Reading a nanobody's interface with a RelE/StbE toxin

The starting design is a 125-residue nanobody whose CDR2 loop lies along a strand of its target while CDR3 rests against the helices. That target is the RelE/StbE replicon stabilization toxin from Archaeoglobaceae.

Target: MSFKVELSERAVKDLKKFGKKDLERVFKTIEKLDDPFSLDIKKIKGNIYRVKAGRKIRLIIEIDFKEMTVLVARIDWRDRVYDRL

Starting design: QVQLQESGGGLVQPGGSLRLSCAASGFTFSDYDMSWVRQAPGEGREWVSYINLNGKPIYYADSVKGRFTIARDNVKNTLYLLMDSLKSDDTAVYYCARTAPDAVNPFEFDDLDVWGQGTQVTVSS

Structure prediction before any mutation:
Amino acid sequence: MSFKVELSERAVKDLKKFGKKDLERVFKTIEKLDDPFSLDIKKIKGNIYRVKAGRKIRLIIEIDFKEMTVLVARIDWRDRVYDRL
Amino acid sequence: QVQLQESGGGLVQPGGSLRLSCAASGFTFSDYDMSWVRQAPGEGREWVSYINLNGKPIYYADSVKGRFTIARDNVKNTLYLLMDSLKSDDTAVYYCARTAPDAVNPFEFDDLDVWGQGTQVTVSS
Repeated sequence: MSFKVELSERAVKDLKKFGKKDLERVFKTIEKLDDPFSLDIKKIKGNIYRVKAGRKIRLIIEIDFKEMTVLVARIDWRDRVYDRL
Repeated sequence: QVQLQESGGGLVQPGGSLRLSCAASGFTFSDYDMSWVRQAPGEGREWVSYINLNGKPIYYADSVKGRFTIARDNVKNTLYLLMDSLKSDDTAVYYCARTAPDAVNPFEFDDLDVWGQGTQVTVSS
């Protein structure tokens, strides 16, 4: 099953906090979100999941199984990513 | 010669629709991610939408989501922005732009290495 992958406006703004090597990890992870359950994924609540992008970076994603879409809602350091949940 | 040329702008009433086109020439269009960026009078630039080289939309600004559709035709070397339910706040110059091949963060304006000249969209009653 292949999901459509989009970034939220907040996630795009979140990208500005990262340097080159971290951004490369983030985008490699985003490329794989068309098959989100192939990744190191953990359910947080409802349709909200956490995906690891290396040791220090987390993506918060929303999966809509009816529309087959993954929305990247937040991208942050693992210590900070839950501040707005 | 590497060029992007927008067309399809104009004056439209609120609730109306427009289709913007961006003709690409002088490079292998299908190798590049593409964006639409707009700039309203007296405002900074705003990223409207982003589409990857495979034709999958990756981003829409919150203000246009559900109303605008980005698309590309890699055979015709053309990028599109289908604009529905237009509002006065959509009044701007719209640019198509190409992501540089060495871009690390594709959402930096400095990583858009080729820009069209822009096409004016005016939404006024």

Residues are numbered sequentially along each chain, not by an antibody scheme. All structures and binding outcomes here are computed, not measured. Each trial changes the parent, meaning the best design so far.

Trial 1. Binder Ile58, in CDR2, forms a backbone-to-backbone hydrogen bond with target Leu7. What's the verdict on p.Ile58Val? Prediction: unfavourable, with much weaker binding. The variant cannot be placed reliably, and the parent stays. Valine could make the same bond, so that contact does not explain the loss.

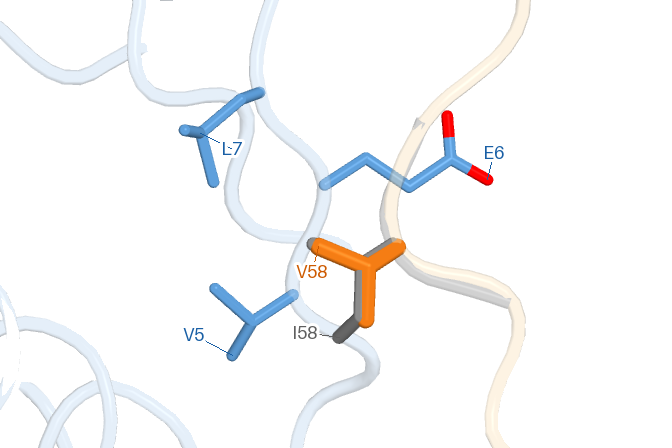
p.Ile58Val overlaid on the parent's pose, with the old side chain gray, the new one orange, and target Val5, Glu6 and Leu7 blue. Here and below, any dashes link polar atoms that lie close in one sampled model; the text goes by what most predictions agree on, which may be fewer bonds.

Trial 2. Binder Tyr59, also in CDR2, rests against target Ser8, Glu9 and Val12. Would p.Tyr59Val be worth keeping? Prediction: no, binding declines sharply. No dependable pose emerges. Valine is probably too short to cover this junction of loop and helix.

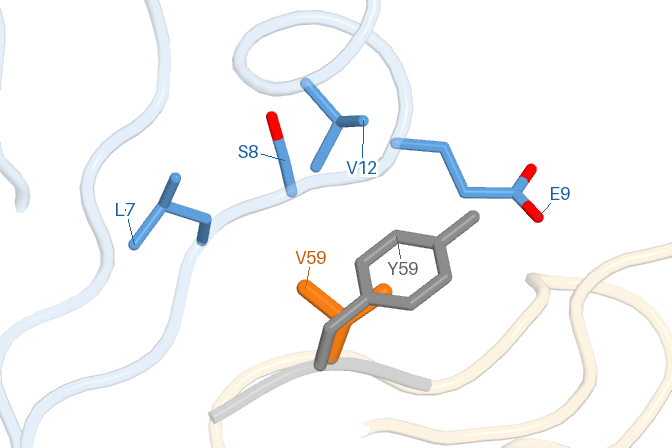
p.Tyr59Val beside target Leu7, Ser8, Glu9 and Val12.

Trial 3. What would you expect if p.Tyr59Arg replaced that same ring beside target Glu9 and Val12? Prediction: expect much weaker binding. The binder's placement is uncertain. Although arginine could pair with the glutamate, the site seems to prefer an aromatic ring.

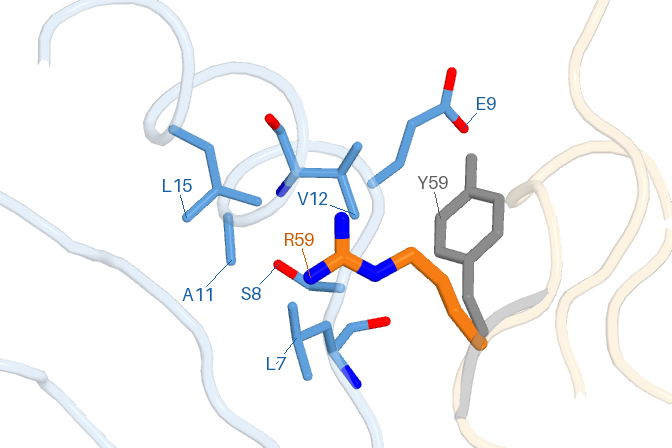
p.Tyr59Arg overlaid on the parent's pose, near target Ser8, Glu9 and Val12.

Trial 4. Binder Pro106, in CDR3, touches Phe27 on a target helix. What's the verdict on p.Pro106Ser? Prediction: strongly unfavourable for binding. No convincing complex results. Polar, flexible serine probably gives up both a hydrophobic contact and proline's restraint on the loop.

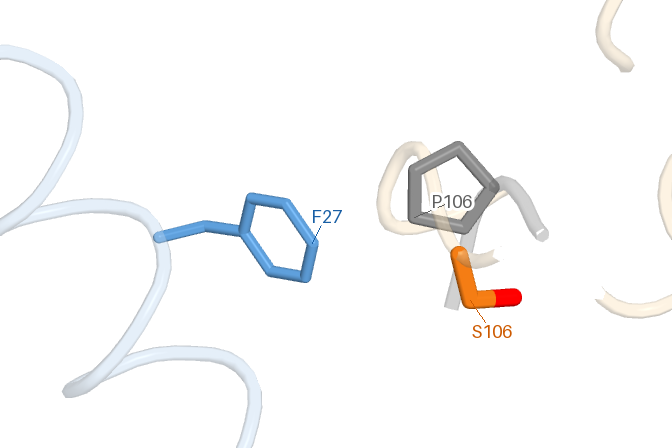
p.Pro106Ser overlaid on the parent's pose, near target Phe27.

Trial 5. Binder Phe107, in CDR3, covers Val12 and Leu15 on a target helix. Would p.Phe107Leu be worth adopting? Prediction: no, binding falls steeply. The pose is unresolved. Leucine is hydrophobic too, but may lack the breadth to fill this patch.

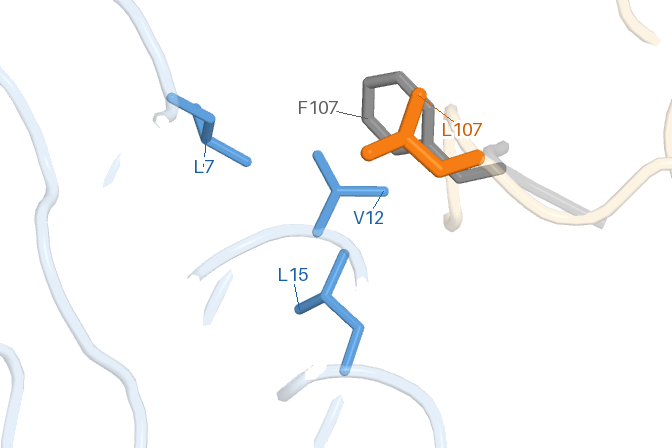
p.Phe107Leu overlaid on the parent's pose, near target Leu7, Val12 and Leu15.

Trial 6. What would you expect from p.Pro106Leu, which replaces the proline against target Phe27? Prediction: expect far weaker binding. The variant has no trustworthy placement. Leucine keeps the position nonpolar, which suggests that proline's shape or rigidity matters.

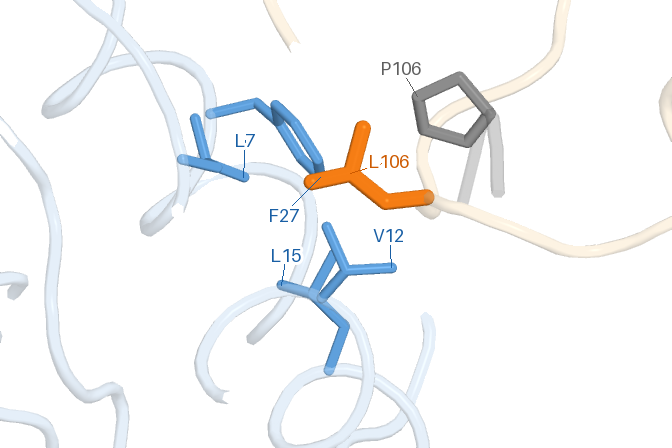
p.Pro106Leu overlaid on the parent's pose, near target Leu7, Val12, Leu15 and Phe27.

Trial 7. What's the verdict on p.Phe107Met, at the ring covering target Val12 and Leu15? Prediction: unfavourable, with much weaker binding. How this variant sits is unclear. A flexible methionine is probably a poor substitute for a flat, rigid surface.

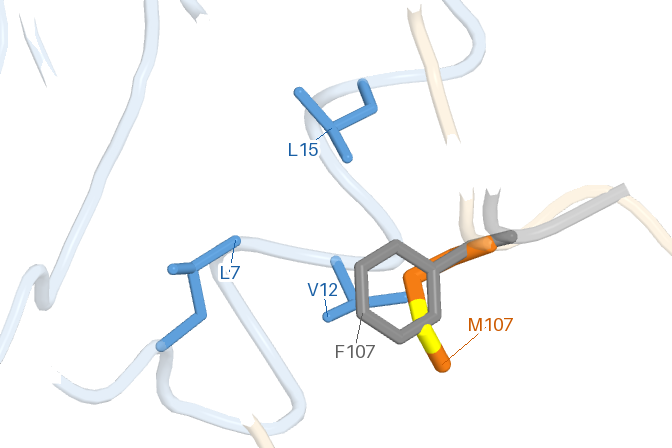
p.Phe107Met overlaid on the parent's pose, near target Leu7, Val12 and Leu15.

Trial 8. If p.Phe107Val were adopted at that same contact with target Val12 and Leu15, would it be worth keeping? Prediction: no, binding declines greatly. No reliable arrangement appears. Short, branched valine likely cannot reach across the patch.

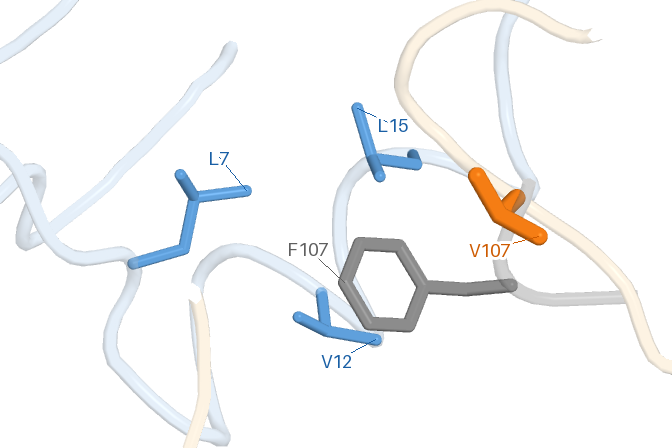
p.Phe107Val overlaid on the parent's pose, near target Leu7, Val12 and Leu15.

Trial 9. What would you expect if p.Tyr59Phe removed the hydroxyl from the ring against target Ser8, Glu9 and Val12? Prediction: expect stronger binding. Phenylalanine touches the same residues, so contacts alone do not explain the gain. It may avoid the cost of partly burying a polar group. This variant becomes the parent.

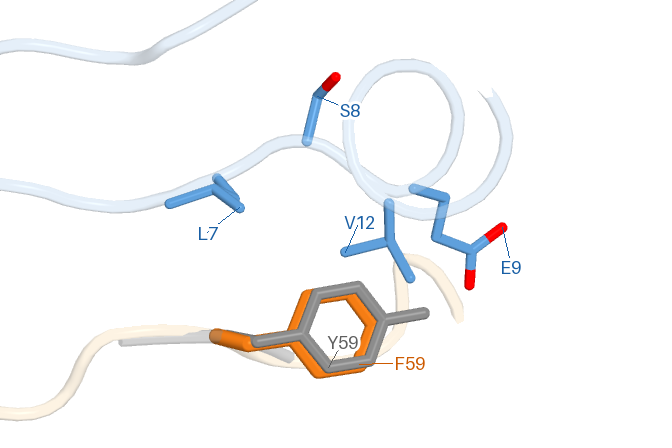
p.Tyr59Phe beside target Leu7, Ser8, Glu9 and Val12.

Trial 10. Binder Ile58 meets target Leu7 through their backbones. What's the verdict on p.Ile58Tyr? Prediction: favourable, as binding improves. Tyrosine keeps the hydrogen bond and reaches target Val5 and Ile30, probably adding useful hydrophobic contact between strand and helix. The change is carried forward alongside Phe59.

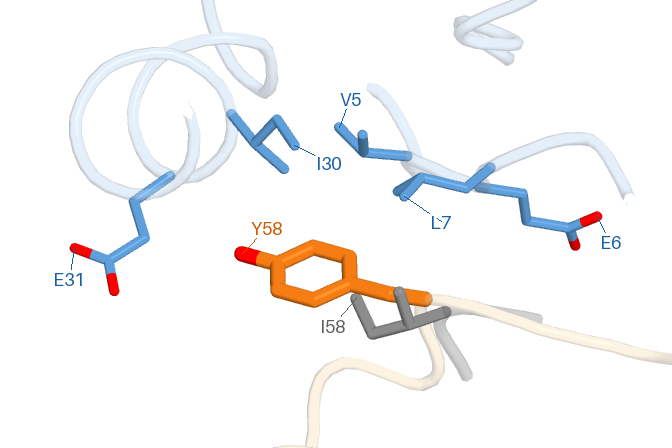
p.Ile58Tyr beside target Val5, Leu7 and Ile30.

Trial 11. Binder Phe59 now lies against target Glu9 and Val12. Would the reversal p.Phe59Tyr be worth keeping? Prediction: no, binding declines. Tyrosine has the same neighbours, again suggesting that its hydroxyl carries a cost here. Phe59 stays.

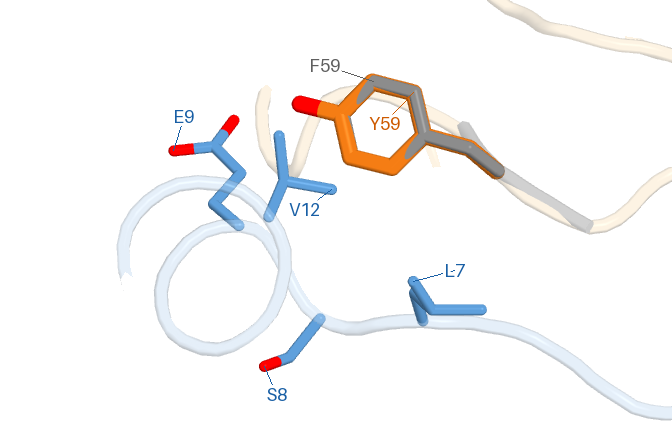
p.Phe59Tyr beside target Leu7, Ser8, Glu9 and Val12.

Trial 12. Binder Tyr58 touches target Val5 and Ile30 and bonds to the backbone of Leu7. What would you expect from p.Tyr58Phe? Prediction: expect weaker binding. Phenylalanine keeps Val5 and the bond but loses Ile30, while binder Lys56 gains a salt bridge with target Asp34. The lost reach toward the helix may outweigh that gain. Tyr58 stays.

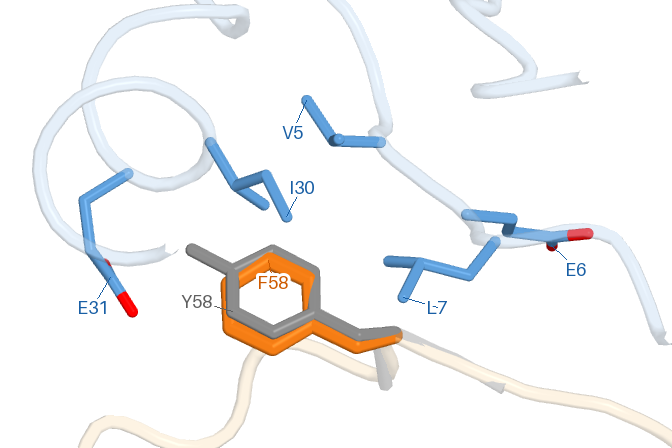
p.Tyr58Phe beside target Val5, Leu7 and Ile30.

Trial 13. Binder Pro57, in CDR2, only grazes target Val5 and Glu6. What's the verdict on p.Pro57Ile? Prediction: favourable, with much stronger binding. Isoleucine nestles against target Leu7, Ile30 and Glu31. Binder Lys56 gains a backbone hydrogen bond with target Val5 and a salt bridge with Asp34, while binder Tyr58 trades target Ile30 for Lys4. Isoleucine probably fills the space between strand and helix, and removing proline may let the backbones pair more fully. This variant becomes the parent.

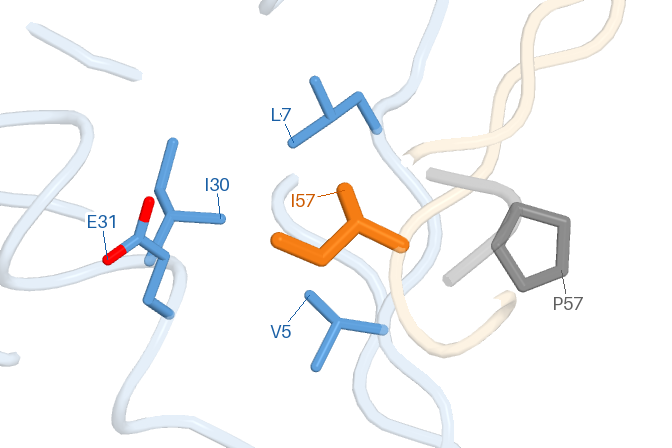
p.Pro57Ile beside target Val5, Leu7, Ile30 and Glu31.

Trial 14. Binder Tyr58 now lies along target Lys4, Val5 and Glu6, with backbone hydrogen bonds to Val5 and Leu7. Would p.Tyr58Val be worth adopting? Prediction: not especially; binding barely changes. Valine retains the bonds and the Glu6 contact, and binder Tyr60 also meets Glu6. Compared with trial 1, side-chain size may matter less because binder Ile57 now anchors the segment. The parent keeps Tyr58.

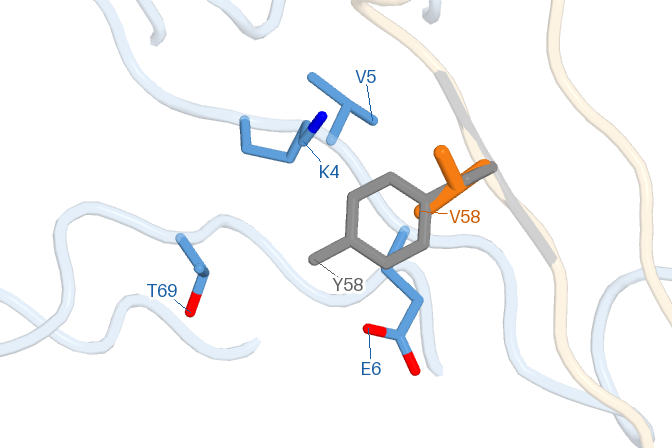
p.Tyr58Val beside target Lys4, Val5, Glu6 and Thr69.

Trial 15. Binder Phe107 now contacts target Leu7, Val12 and Leu15. What would you expect from p.Phe107Asn? Prediction: expect much weaker binding. Asparagine hydrogen-bonds to the backbone of target Val12 and touches Val12 and Lys16, but loses Leu7 and Leu15. The polar bond apparently cannot repay the lost hydrophobic contact.

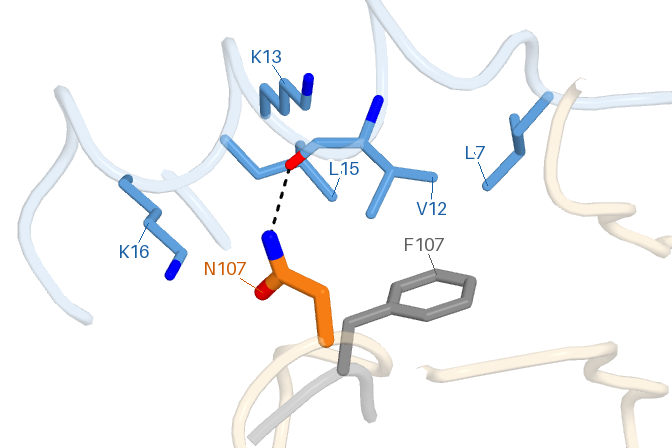
p.Phe107Asn beside target Leu7, Val12, Leu15 and Lys16.

Trial 16. Binder Pro106 still rests on target Phe27. What's the verdict on p.Pro106Ile? Prediction: unfavourable, with far weaker binding. Isoleucine meets target Leu23 instead. As with serine and leucine, the likely problem is losing the compact ring that shapes the loop against Phe27. The parent stays.

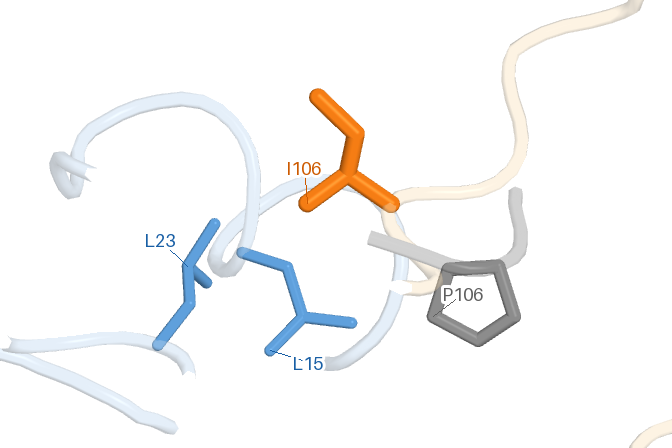
p.Pro106Ile with the parent overlaid on the variant's pose, near target Leu15 and Leu23.

The best design overall comes from trial 13 and carries p.Pro57Ile + p.Ile58Tyr + p.Tyr59Phe. It is predicted to bind far better than the start, with a confidently modelled interface.

Final design: QVQLQESGGGLVQPGGSLRLSCAASGFTFSDYDMSWVRQAPGEGREWVSYINLNGKIYFYADSVKGRFTIARDNVKNTLYLLMDSLKSDDTAVYYCARTAPDAVNPFEFDDLDVWGQGTQVTVSS

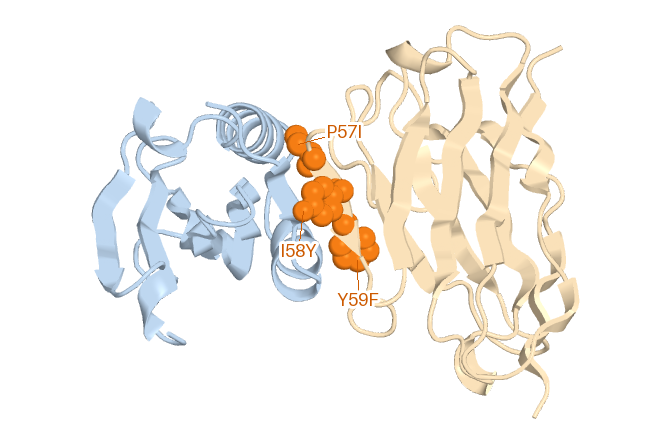
The final complex, with the target pale blue, the binder pale orange, and side chains that differ from the start as orange spheres.

What does this target want from a binder? In CDR2, the predictions favour a backbone that pairs with target Val5 and Leu7 through binder positions 56 and 58. They favour hydrophobic isoleucine over proline at 57, and phenylalanine at 59, where tyrosine is worse and valine or arginine far worse. Tyrosine suits 58, although valine does about as well once Ile57 is present.

In CDR3, the predictions favour keeping Pro106 against target Phe27 and aromatic Phe107 over target Leu7, Val12 and Leu15. Salt bridges from binder Lys56, Lys65 and Glu108 to target Asp34, Glu6 and Lys16, respectively, also appear, though no trial isolates their value. Above all, the predictions advise against treating nonpolar residues as interchangeable: at binder positions 106 and 107, every replacement tried, polar or hydrophobic, fares far worse.